# Tuning a nanobody against a DUF3820 family protein

The target is a DUF3820 family protein from Gammaproteobacteria, and the sequence used here may be one domain of it.

Target sequence: MAAPADPQLLLTLARPMLYGKYRGRRIIDLPEPYLVWLARSGFAAGALGQTLALAYEIKLNGLTPMVIPIINRMSE

Starting nanobody (VHH): QLQLVESGGGLVQAGGSMRLSCAASRNIGLYIMGWHRQAPGKQRELVAKIIVIITTYADSVKGRFTISRDNTKNTVYLQMNSLKVEDTAVYYCAARSLGGPVDYWGQGTQVTVSS

The predicted pose of the binder on its target:
Amino acid sequence: MAAPADPQLLLTLARPMLYGKYRGRRIIDLPEPYLVWLARSGFAAGALGQTLALAYEIKLNGLTPMVIPIINRMSE
Amino acid sequence: QLQLVESGGGLVQAGGSMRLSCAASRNIGLYIMGWHRQAPGKQRELVAKIIVIITTYADSVKGRFTISRDNTKNTVYLQMNSLKVEDTAVYYCAARSLGGPVDYWGQGTQVTVSS
Repeated sequence: MAAPADPQLLLTLARPMLYGKYRGRRIIDLPEPYLVWLARSGFAAGALGQTLALAYEIKLNGLTPMVIPIINRMSE
Repeated sequence: QLQLVESGGGLVQAGGSMRLSCAASRNIGLYIMGWHRQAPGKQRELVAKIIVIITTYADSVKGRFTISRDNTKNTVYLQMNSLKVEDTAVYYCAARSLGGPVDYWGQGTQVTVSS
């Protein structure tokens, strides 16, 4: 079982979007208005939906500049 | 339903320290956890929150307060150091699921800082 607050959860933000207008773009790089729109429609269940919800929260809280270096460092 | 129960409040002298705990009724790994406070005659304000491993703080408590979590115990902590009389308030633990509109709140715990 992955540890709670596991930094690996942040690595999921580097995964590509699987569908839609921004297919192939890293989920953390999705525009905030698009994530807001997805949130209003309801995020899908499952891993992709959880990752989109996390990206939404990070962007809403202005945390993207903190998250990007963490993701980049963990990807090395 | 997520239930939250705060503990650790009480009376402390200015300059002192106190640790609040918030026990959750289920795993909190996918929740945004936070501490809020409400002083008499004031609106409830965010003190600290934690998103995964990332912490944020109100300016008035930066450098003095530390939020942390232990997901194996389903518990969130607020370590409060260098306490001031102005920190006197009821402190509330709060949770929101990722992507969800619903907030969960504890009952609150009183912290009183005397000079």

The modelled site on the target is mostly helical. It brings together Pro7, Leu9 and Leu10 near the N-terminus and a later stretch that includes Gln50, Ala53, Leu54, Glu57, Asn61, Leu63 and Met66. Loops contribute Ala5, Asp6 and Phe43.

All structures and effects on binding described here come from computer modelling, and none has been measured. Each design adds mutations to the template, meaning the best design so far. The first template is the starting nanobody, which cannot be placed on the target with confidence. Residues are numbered sequentially along each chain, without an antibody numbering scheme.

## 1. R96Y

R96Y, in the binder's CDR3 loop, is predicted to be deleterious. It trades a positive charge for an aromatic ring, but neither version has a reliable pose, so contacts cannot explain the result.

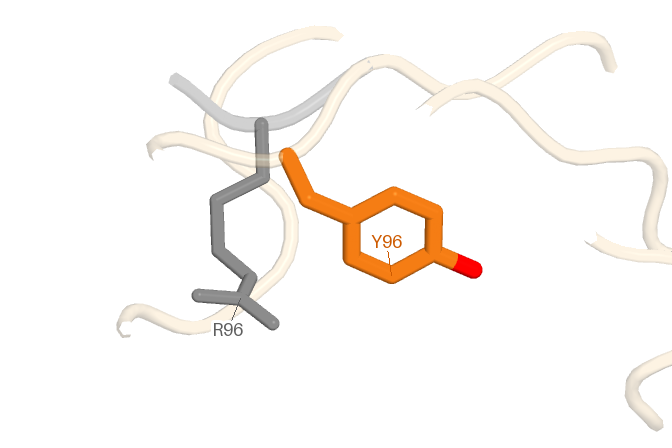
R96Y, with the old binder laid onto the new pose and no target residue near enough to draw; close-ups show old side chains in gray, new ones in orange and target residues in blue. In every panel, a dashed line is a polar contact in that particular model; the text goes by what most predictions agree on, which may be fewer bonds.

## 2. V52Q+I53L

With V52Q+I53L in CDR2, predicted affinity is lower. Binder position 52 becomes polar, and both positions lose their beta-branched shape. The pose remains uncertain, and the two effects cannot be separated.

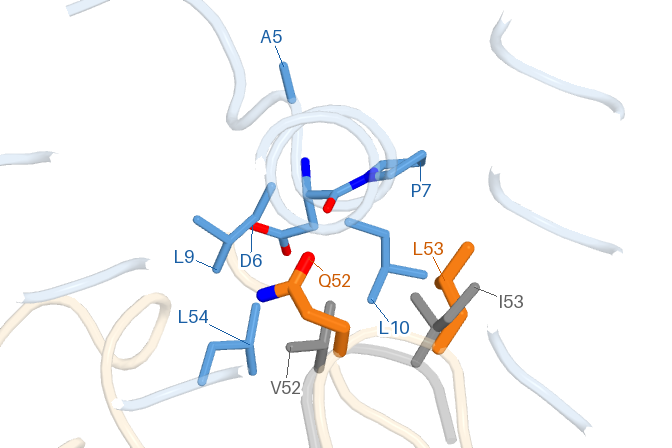
V52Q+I53L with target Ala5, Asp6, Pro7, Leu9, Leu10 and Leu54.

## 3. L30I+R96L

L30I+R96L comes out behind in the prediction. It reshapes a hydrophobic side chain in CDR1 and removes a charge from CDR3, again with no dependable contacts to interpret.

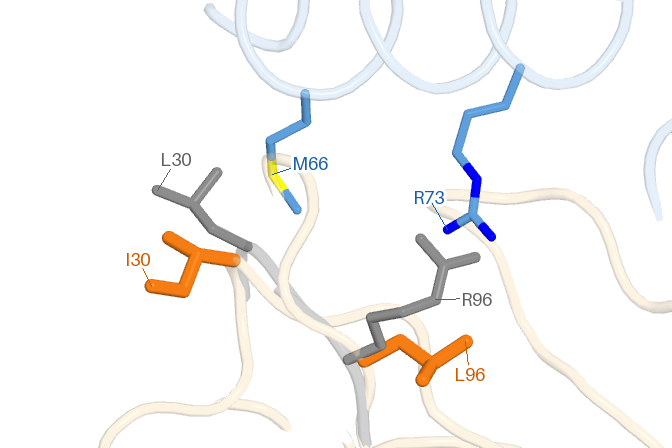
L30I+R96L with target Met66 and Arg73, the old binder laid onto the new pose.

## 4. I32G+K49H

The I32G+K49H design is a poorer predicted binder. CDR1 loses a side chain, and a long, charged lysine in CDR2 becomes a shorter histidine. No convincing pose emerges, and the starting nanobody remains the template.

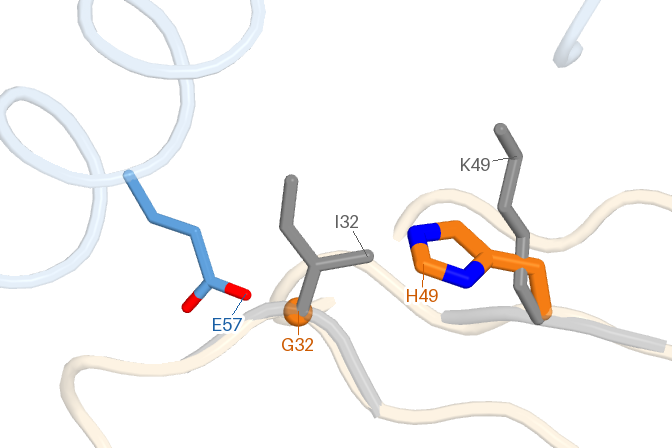
I32G+K49H with target Glu57, the old binder laid onto the new pose.

## 5. G29S+T56I

G29S+T56I is predicted to bind far more tightly and becomes the template. The nanobody now takes up a well-defined position. Its Ile56, in CDR2, rests against target Asn61 and Leu63, while its Ser29, in CDR1, only grazes target Leu9.

Replacing a polar threonine with a larger hydrocarbon side chain suits a neighbouring leucine. That makes Ile56 a plausible contributor, although the gain belongs to the pair.

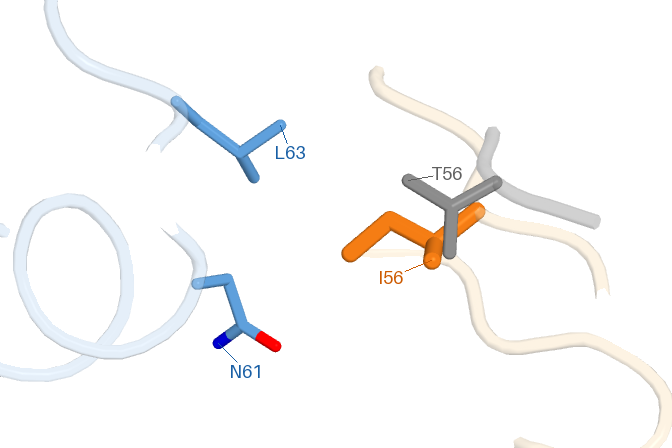
T56I with target Asn61 and Leu63.

## 6. R96M

Predicted affinity is much lower with R96M. In the template, binder Arg96 makes only light contact with target Glu57, yet with methionine the whole pose becomes uncertain. Methionine is long and flexible but uncharged, which suggests that attraction to the glutamate matters.

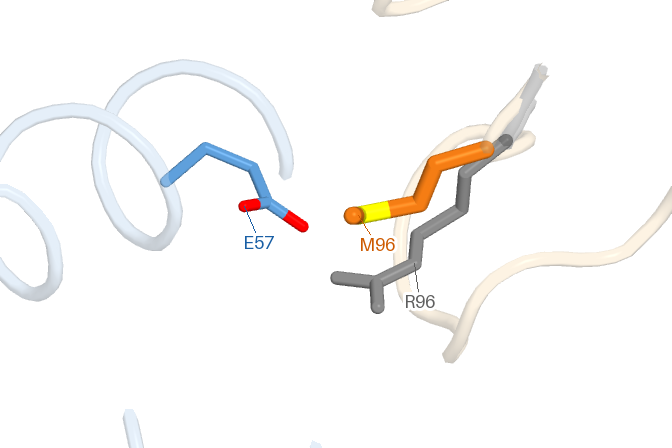
R96M with target Glu57, the variant laid onto the template's pose.

## 7. I54L

I54L, in CDR2, is predicted to be beneficial and is carried forward. Binder residue 54 lies against target Leu63 and Met66 both before and after, so its partners do not explain the gain. Leucine branches farther from the backbone than isoleucine and may fit this hydrophobic patch more comfortably.

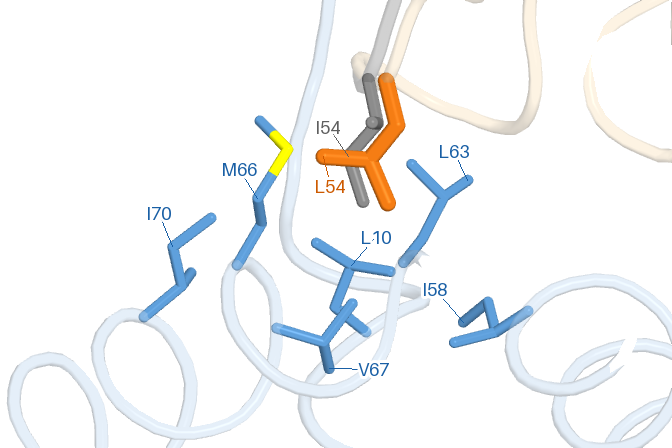
I54L with target Leu10, Ile58, Leu63, Met66, Val67 and Ile70.

## 8. R96S

The R96S design is predicted to bind more weakly. In the current template, binder Arg96 forms a salt bridge with target Glu57, whereas the short serine makes no lasting contact. Elsewhere, binder Leu54 gains packing against target Val67, and the backbone of binder Gly99 hydrogen-bonds to Glu57. These additions apparently fail to repay the lost charge pair.

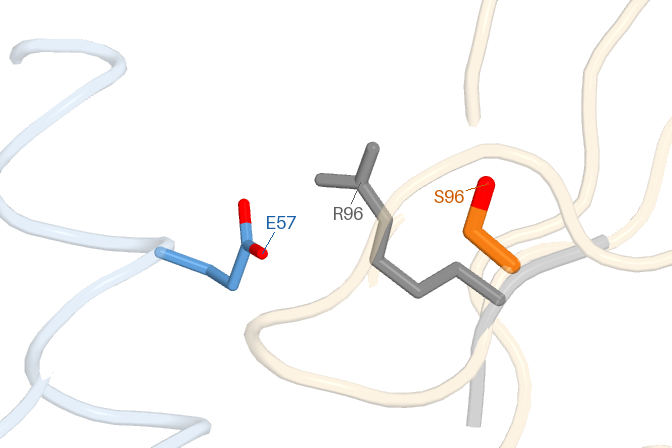
R96S with target Glu57.

## 9. L30T+I51H

L30T+I51H comes out far behind in the prediction. The template sets binder Leu30 against target Leu9 and binder Ile51 against target Asn61, but the variant cannot be placed reliably. Both replacements are more polar and differently shaped, so either could spoil the packing.

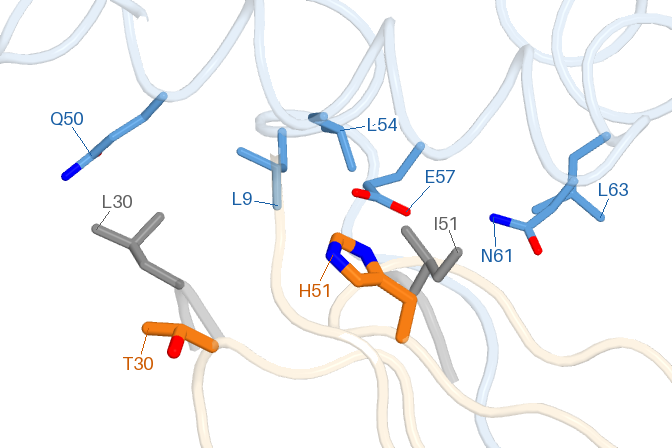
L30T+I51H with target Leu9, Gln50, Leu54, Glu57, Asn61 and Leu63.

## 10. L54I+I56V

L54I+I56V makes a much poorer predicted binder. Back as isoleucine, binder residue 54 keeps target Leu63 and Met66 and adds Leu10 and Val67, so touching more residues does not guarantee a better result. The binder's smaller Val56 keeps target Leu63 but loses Asn61.

Undoing I54L probably accounts for part of the drop, and its size suggests that shortening residue 56 costs something too.

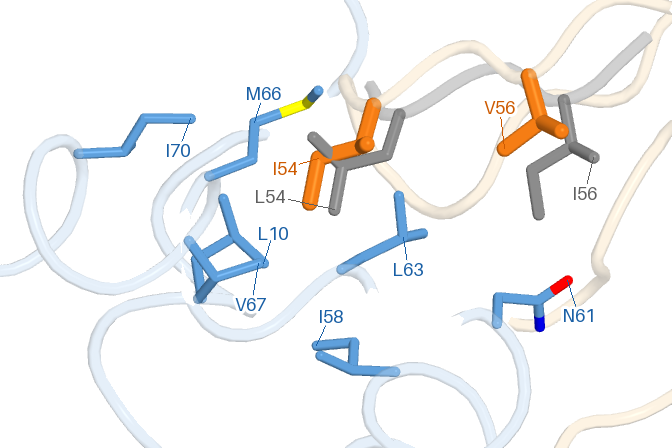
L54I+I56V with target Leu10, Ile58, Asn61, Leu63, Met66, Val67 and Ile70.

## 11. S97L

S97L, in CDR3, is predicted to be neutral. Neither serine nor leucine holds a steady contact with the target, which may be why the extra bulk makes little difference. The template keeps Ser97.

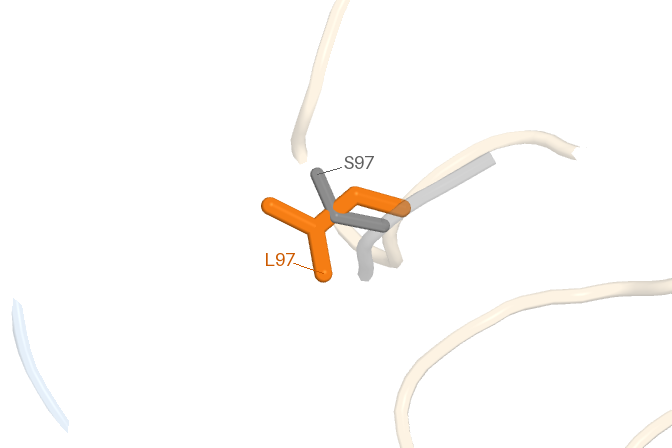
S97L, with no target residue near enough to draw.

## 12. L30R+I53E

For L30R+I53E, predicted affinity is far lower. Binder residue 30 exchanges packing against target Leu9 for a hydrogen bond to target Gln50. Binder residue 53 still meets target Ala5 and Leu10 but loses Pro7. Both mutations put a charge where a hydrocarbon met a nonpolar surface, and the cost of shedding water from those charges is a likely penalty.

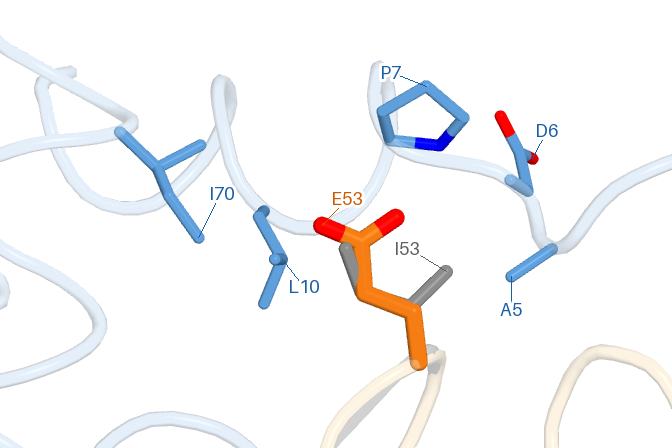
I53E with target Ala5, Asp6, Pro7, Leu10 and Ile70.

## 13. V52T

V52T is predicted to be deleterious. Threonine is close to valine in shape, and it retains the contacts with target Leu9, Leu10 and Leu54 while adding Asp6. That aspartate also gains a salt bridge with binder Arg69 and a hydrogen bond with binder Asn71. Placing a hydroxyl among leucines may cost more than these polar contacts return.

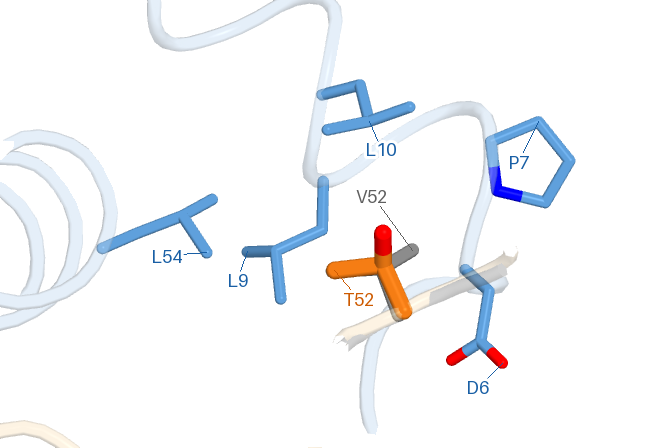
V52T with target Asp6, Pro7, Leu9, Leu10 and Leu54.

## 14. I56E+L98N

The I56E+L98N design is predicted to bind much more weakly. In the template, binder Ile56 covers target Asn61 and Leu63, and binder Leu98 in CDR3 sits against target Ala53 and Leu54. With a charged and a polar side chain in their places, the pose is no longer clear, plausibly because hydrophobic packing suffers in one or both loops.

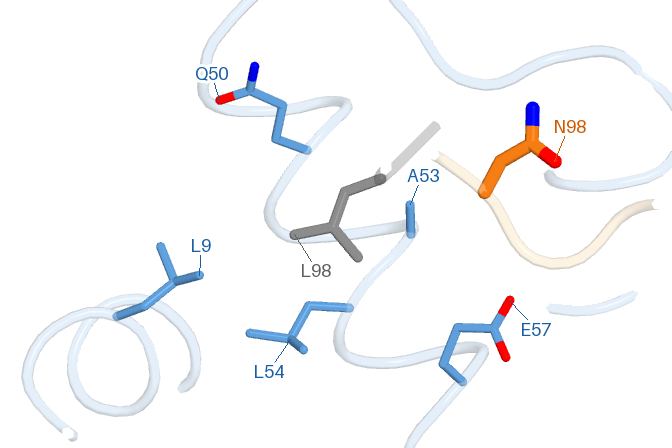
L98N with target Leu9, Gln50, Ala53, Leu54 and Glu57, the variant laid onto the template's pose.

## 15. I51R+I56N

I51R+I56N also falls far behind in the prediction. Both of these CDR2 isoleucines contact target Asn61 in the template, and Ile56 reaches target Leu63 as well. The variant has no trustworthy pose. Although asparagine is polar, this spot seems to favor snug packing over added hydrogen-bonding groups, but neither mutation is tested alone.

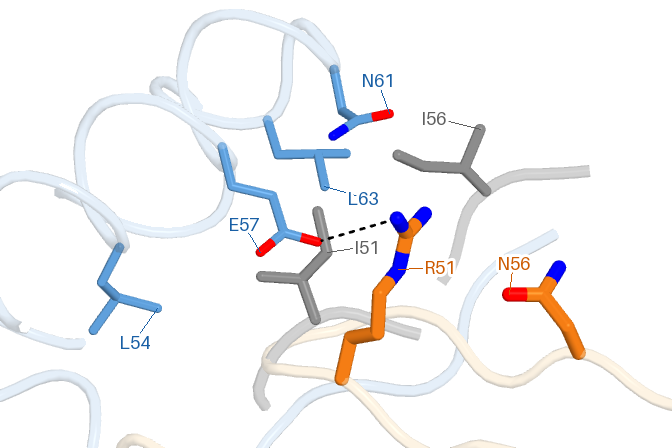
I51R+I56N with target Leu54, Glu57, Asn61 and Leu63.

## 16. G99W

G99W, in CDR3, is predicted to be strongly deleterious. The glycine just brushes target Phe43 and Ala53, while tryptophan leans on target Gln50 instead. Glycine takes little room and allows backbone angles that other residues resist, so a bulky ring may distort the loop.

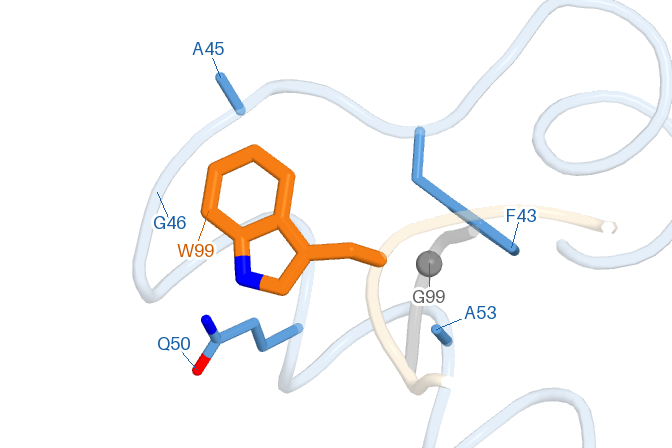
G99W with target Phe43, Ala45, Gly46, Gln50 and Ala53.

## 17. I32L+I53R

With I32L+I53R, the nanobody is a far poorer predicted binder. Its Ile32 packs against target Glu57, whereas leucine only skims Glu57 and Asn61. At binder position 53, arginine gives up target Ala5, Pro7 and Leu10 for Asp6, which binder Val52 now touches too. Looser packing at either mutated position could explain the loss.

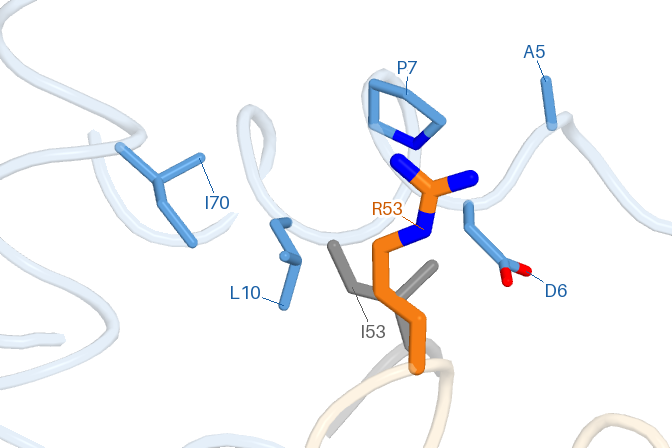
I53R with target Ala5, Asp6, Pro7, Leu10 and Ile70.

## 18. S29L+G99V

S29L+G99V sharply lowers predicted affinity. Both binder residues are small and make only glancing contact in the template, Ser29 with target Leu9 and Gly99 with target Phe43 and Ala53. Enlarging them leaves the pose unresolved. Crowding or strain at position 99 would agree with G99W, though position 29 may contribute.

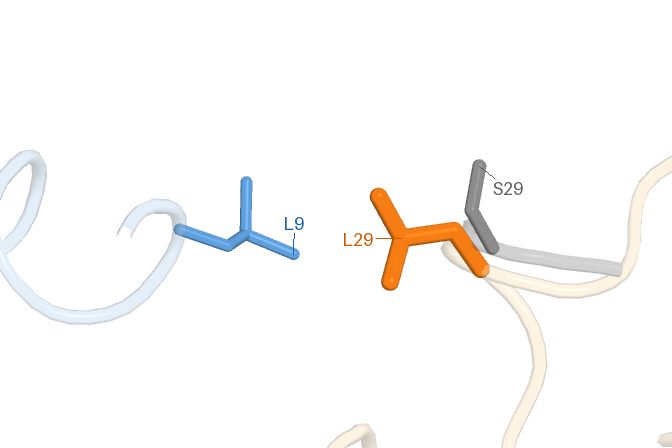
S29L with target Leu9, the variant laid onto the template's pose.

## 19. T55P+S97L

T55P+S97L comes out ahead in the prediction, and both mutations are kept. Binder residue 55, in CDR2, has no persistent target contact before or after, and binder Leu97 gains only a light touch on target Glu57. Next door, binder Leu98 now packs against Glu57, and the backbone of binder Gly99 hydrogen-bonds to it.

Since S97L alone is predicted to be neutral, the gain points to proline, by itself or together with the leucine. It may stiffen CDR2 between the binder's contact residues Leu54 and Ile56.

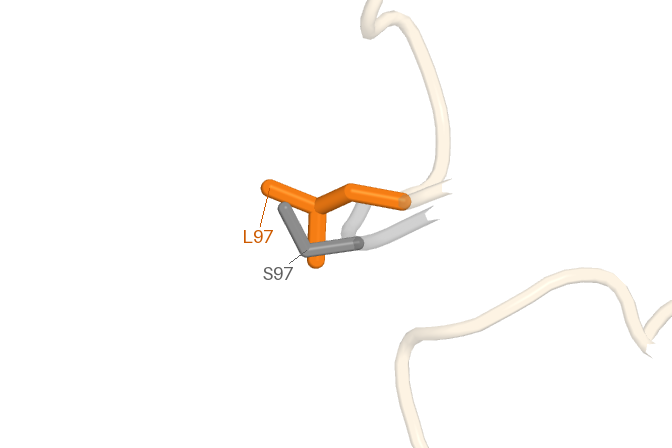
S97L, with no target residue close enough to be shown.

## What this target wants from a binder

The best design overall is design 19, which carries G29S+I54L+T55P+T56I+S97L. It is a far better predicted binder than the starting nanobody, and its interface is modelled with confidence.

Final sequence: QLQLVESGGGLVQAGGSMRLSCAASRNISLYIMGWHRQAPGKQRELVAKIIVILPIYADSVKGRFTISRDNTKNTVYLQMNSLKVEDTAVYYCAARLLGGPVDYWGQGTQVTVSS

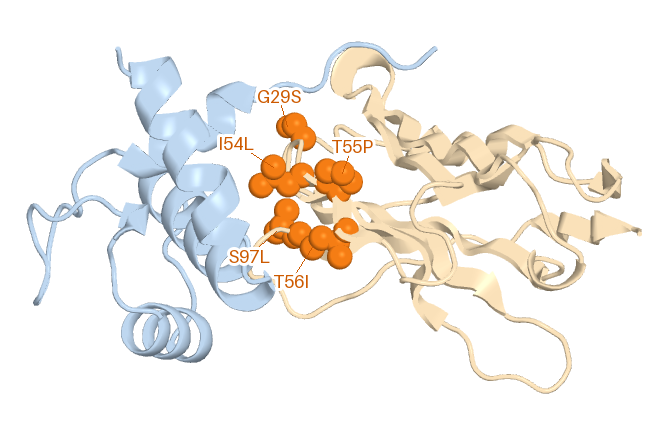
The final complex, with the target in pale blue, the binder in pale orange and side chains that differ from the start as orange spheres.

The predictions favor a hydrophobic CDR2 built from medium-sized aliphatic side chains. Binder Val52 nestles against target Leu9, Leu10 and Leu54, and binder Ile53 covers target Ala5, Pro7 and Leu10. The binder's Ile51, Leu54 and Ile56 share the patch formed by target Asn61 and Leu63, while its Lys49 hydrogen-bonds to Asn61. Pro55 may support the loop's shape. From CDR1, Leu30 adds packing against target Leu9 and Gln50.

The main polar anchor is target Glu57. Here the predictions favor arginine at binder position 96, where it forms a salt bridge, and every design that replaces it falls behind. Binder Ile32 and Leu98 pack against the same glutamate, with Leu98 also reaching target Leu54, and binder Gly99 supplies a backbone hydrogen bond.

The predictions disfavor losing binder Arg96, enlarging Gly99, or putting polar or charged side chains at binder positions 30, 51, 52, 53, 56 and 98, although much of that evidence comes from paired mutations. In these models, keeping the aliphatic packing and the charge pair with target Glu57 appears to matter more than adding hydrogen bonds elsewhere.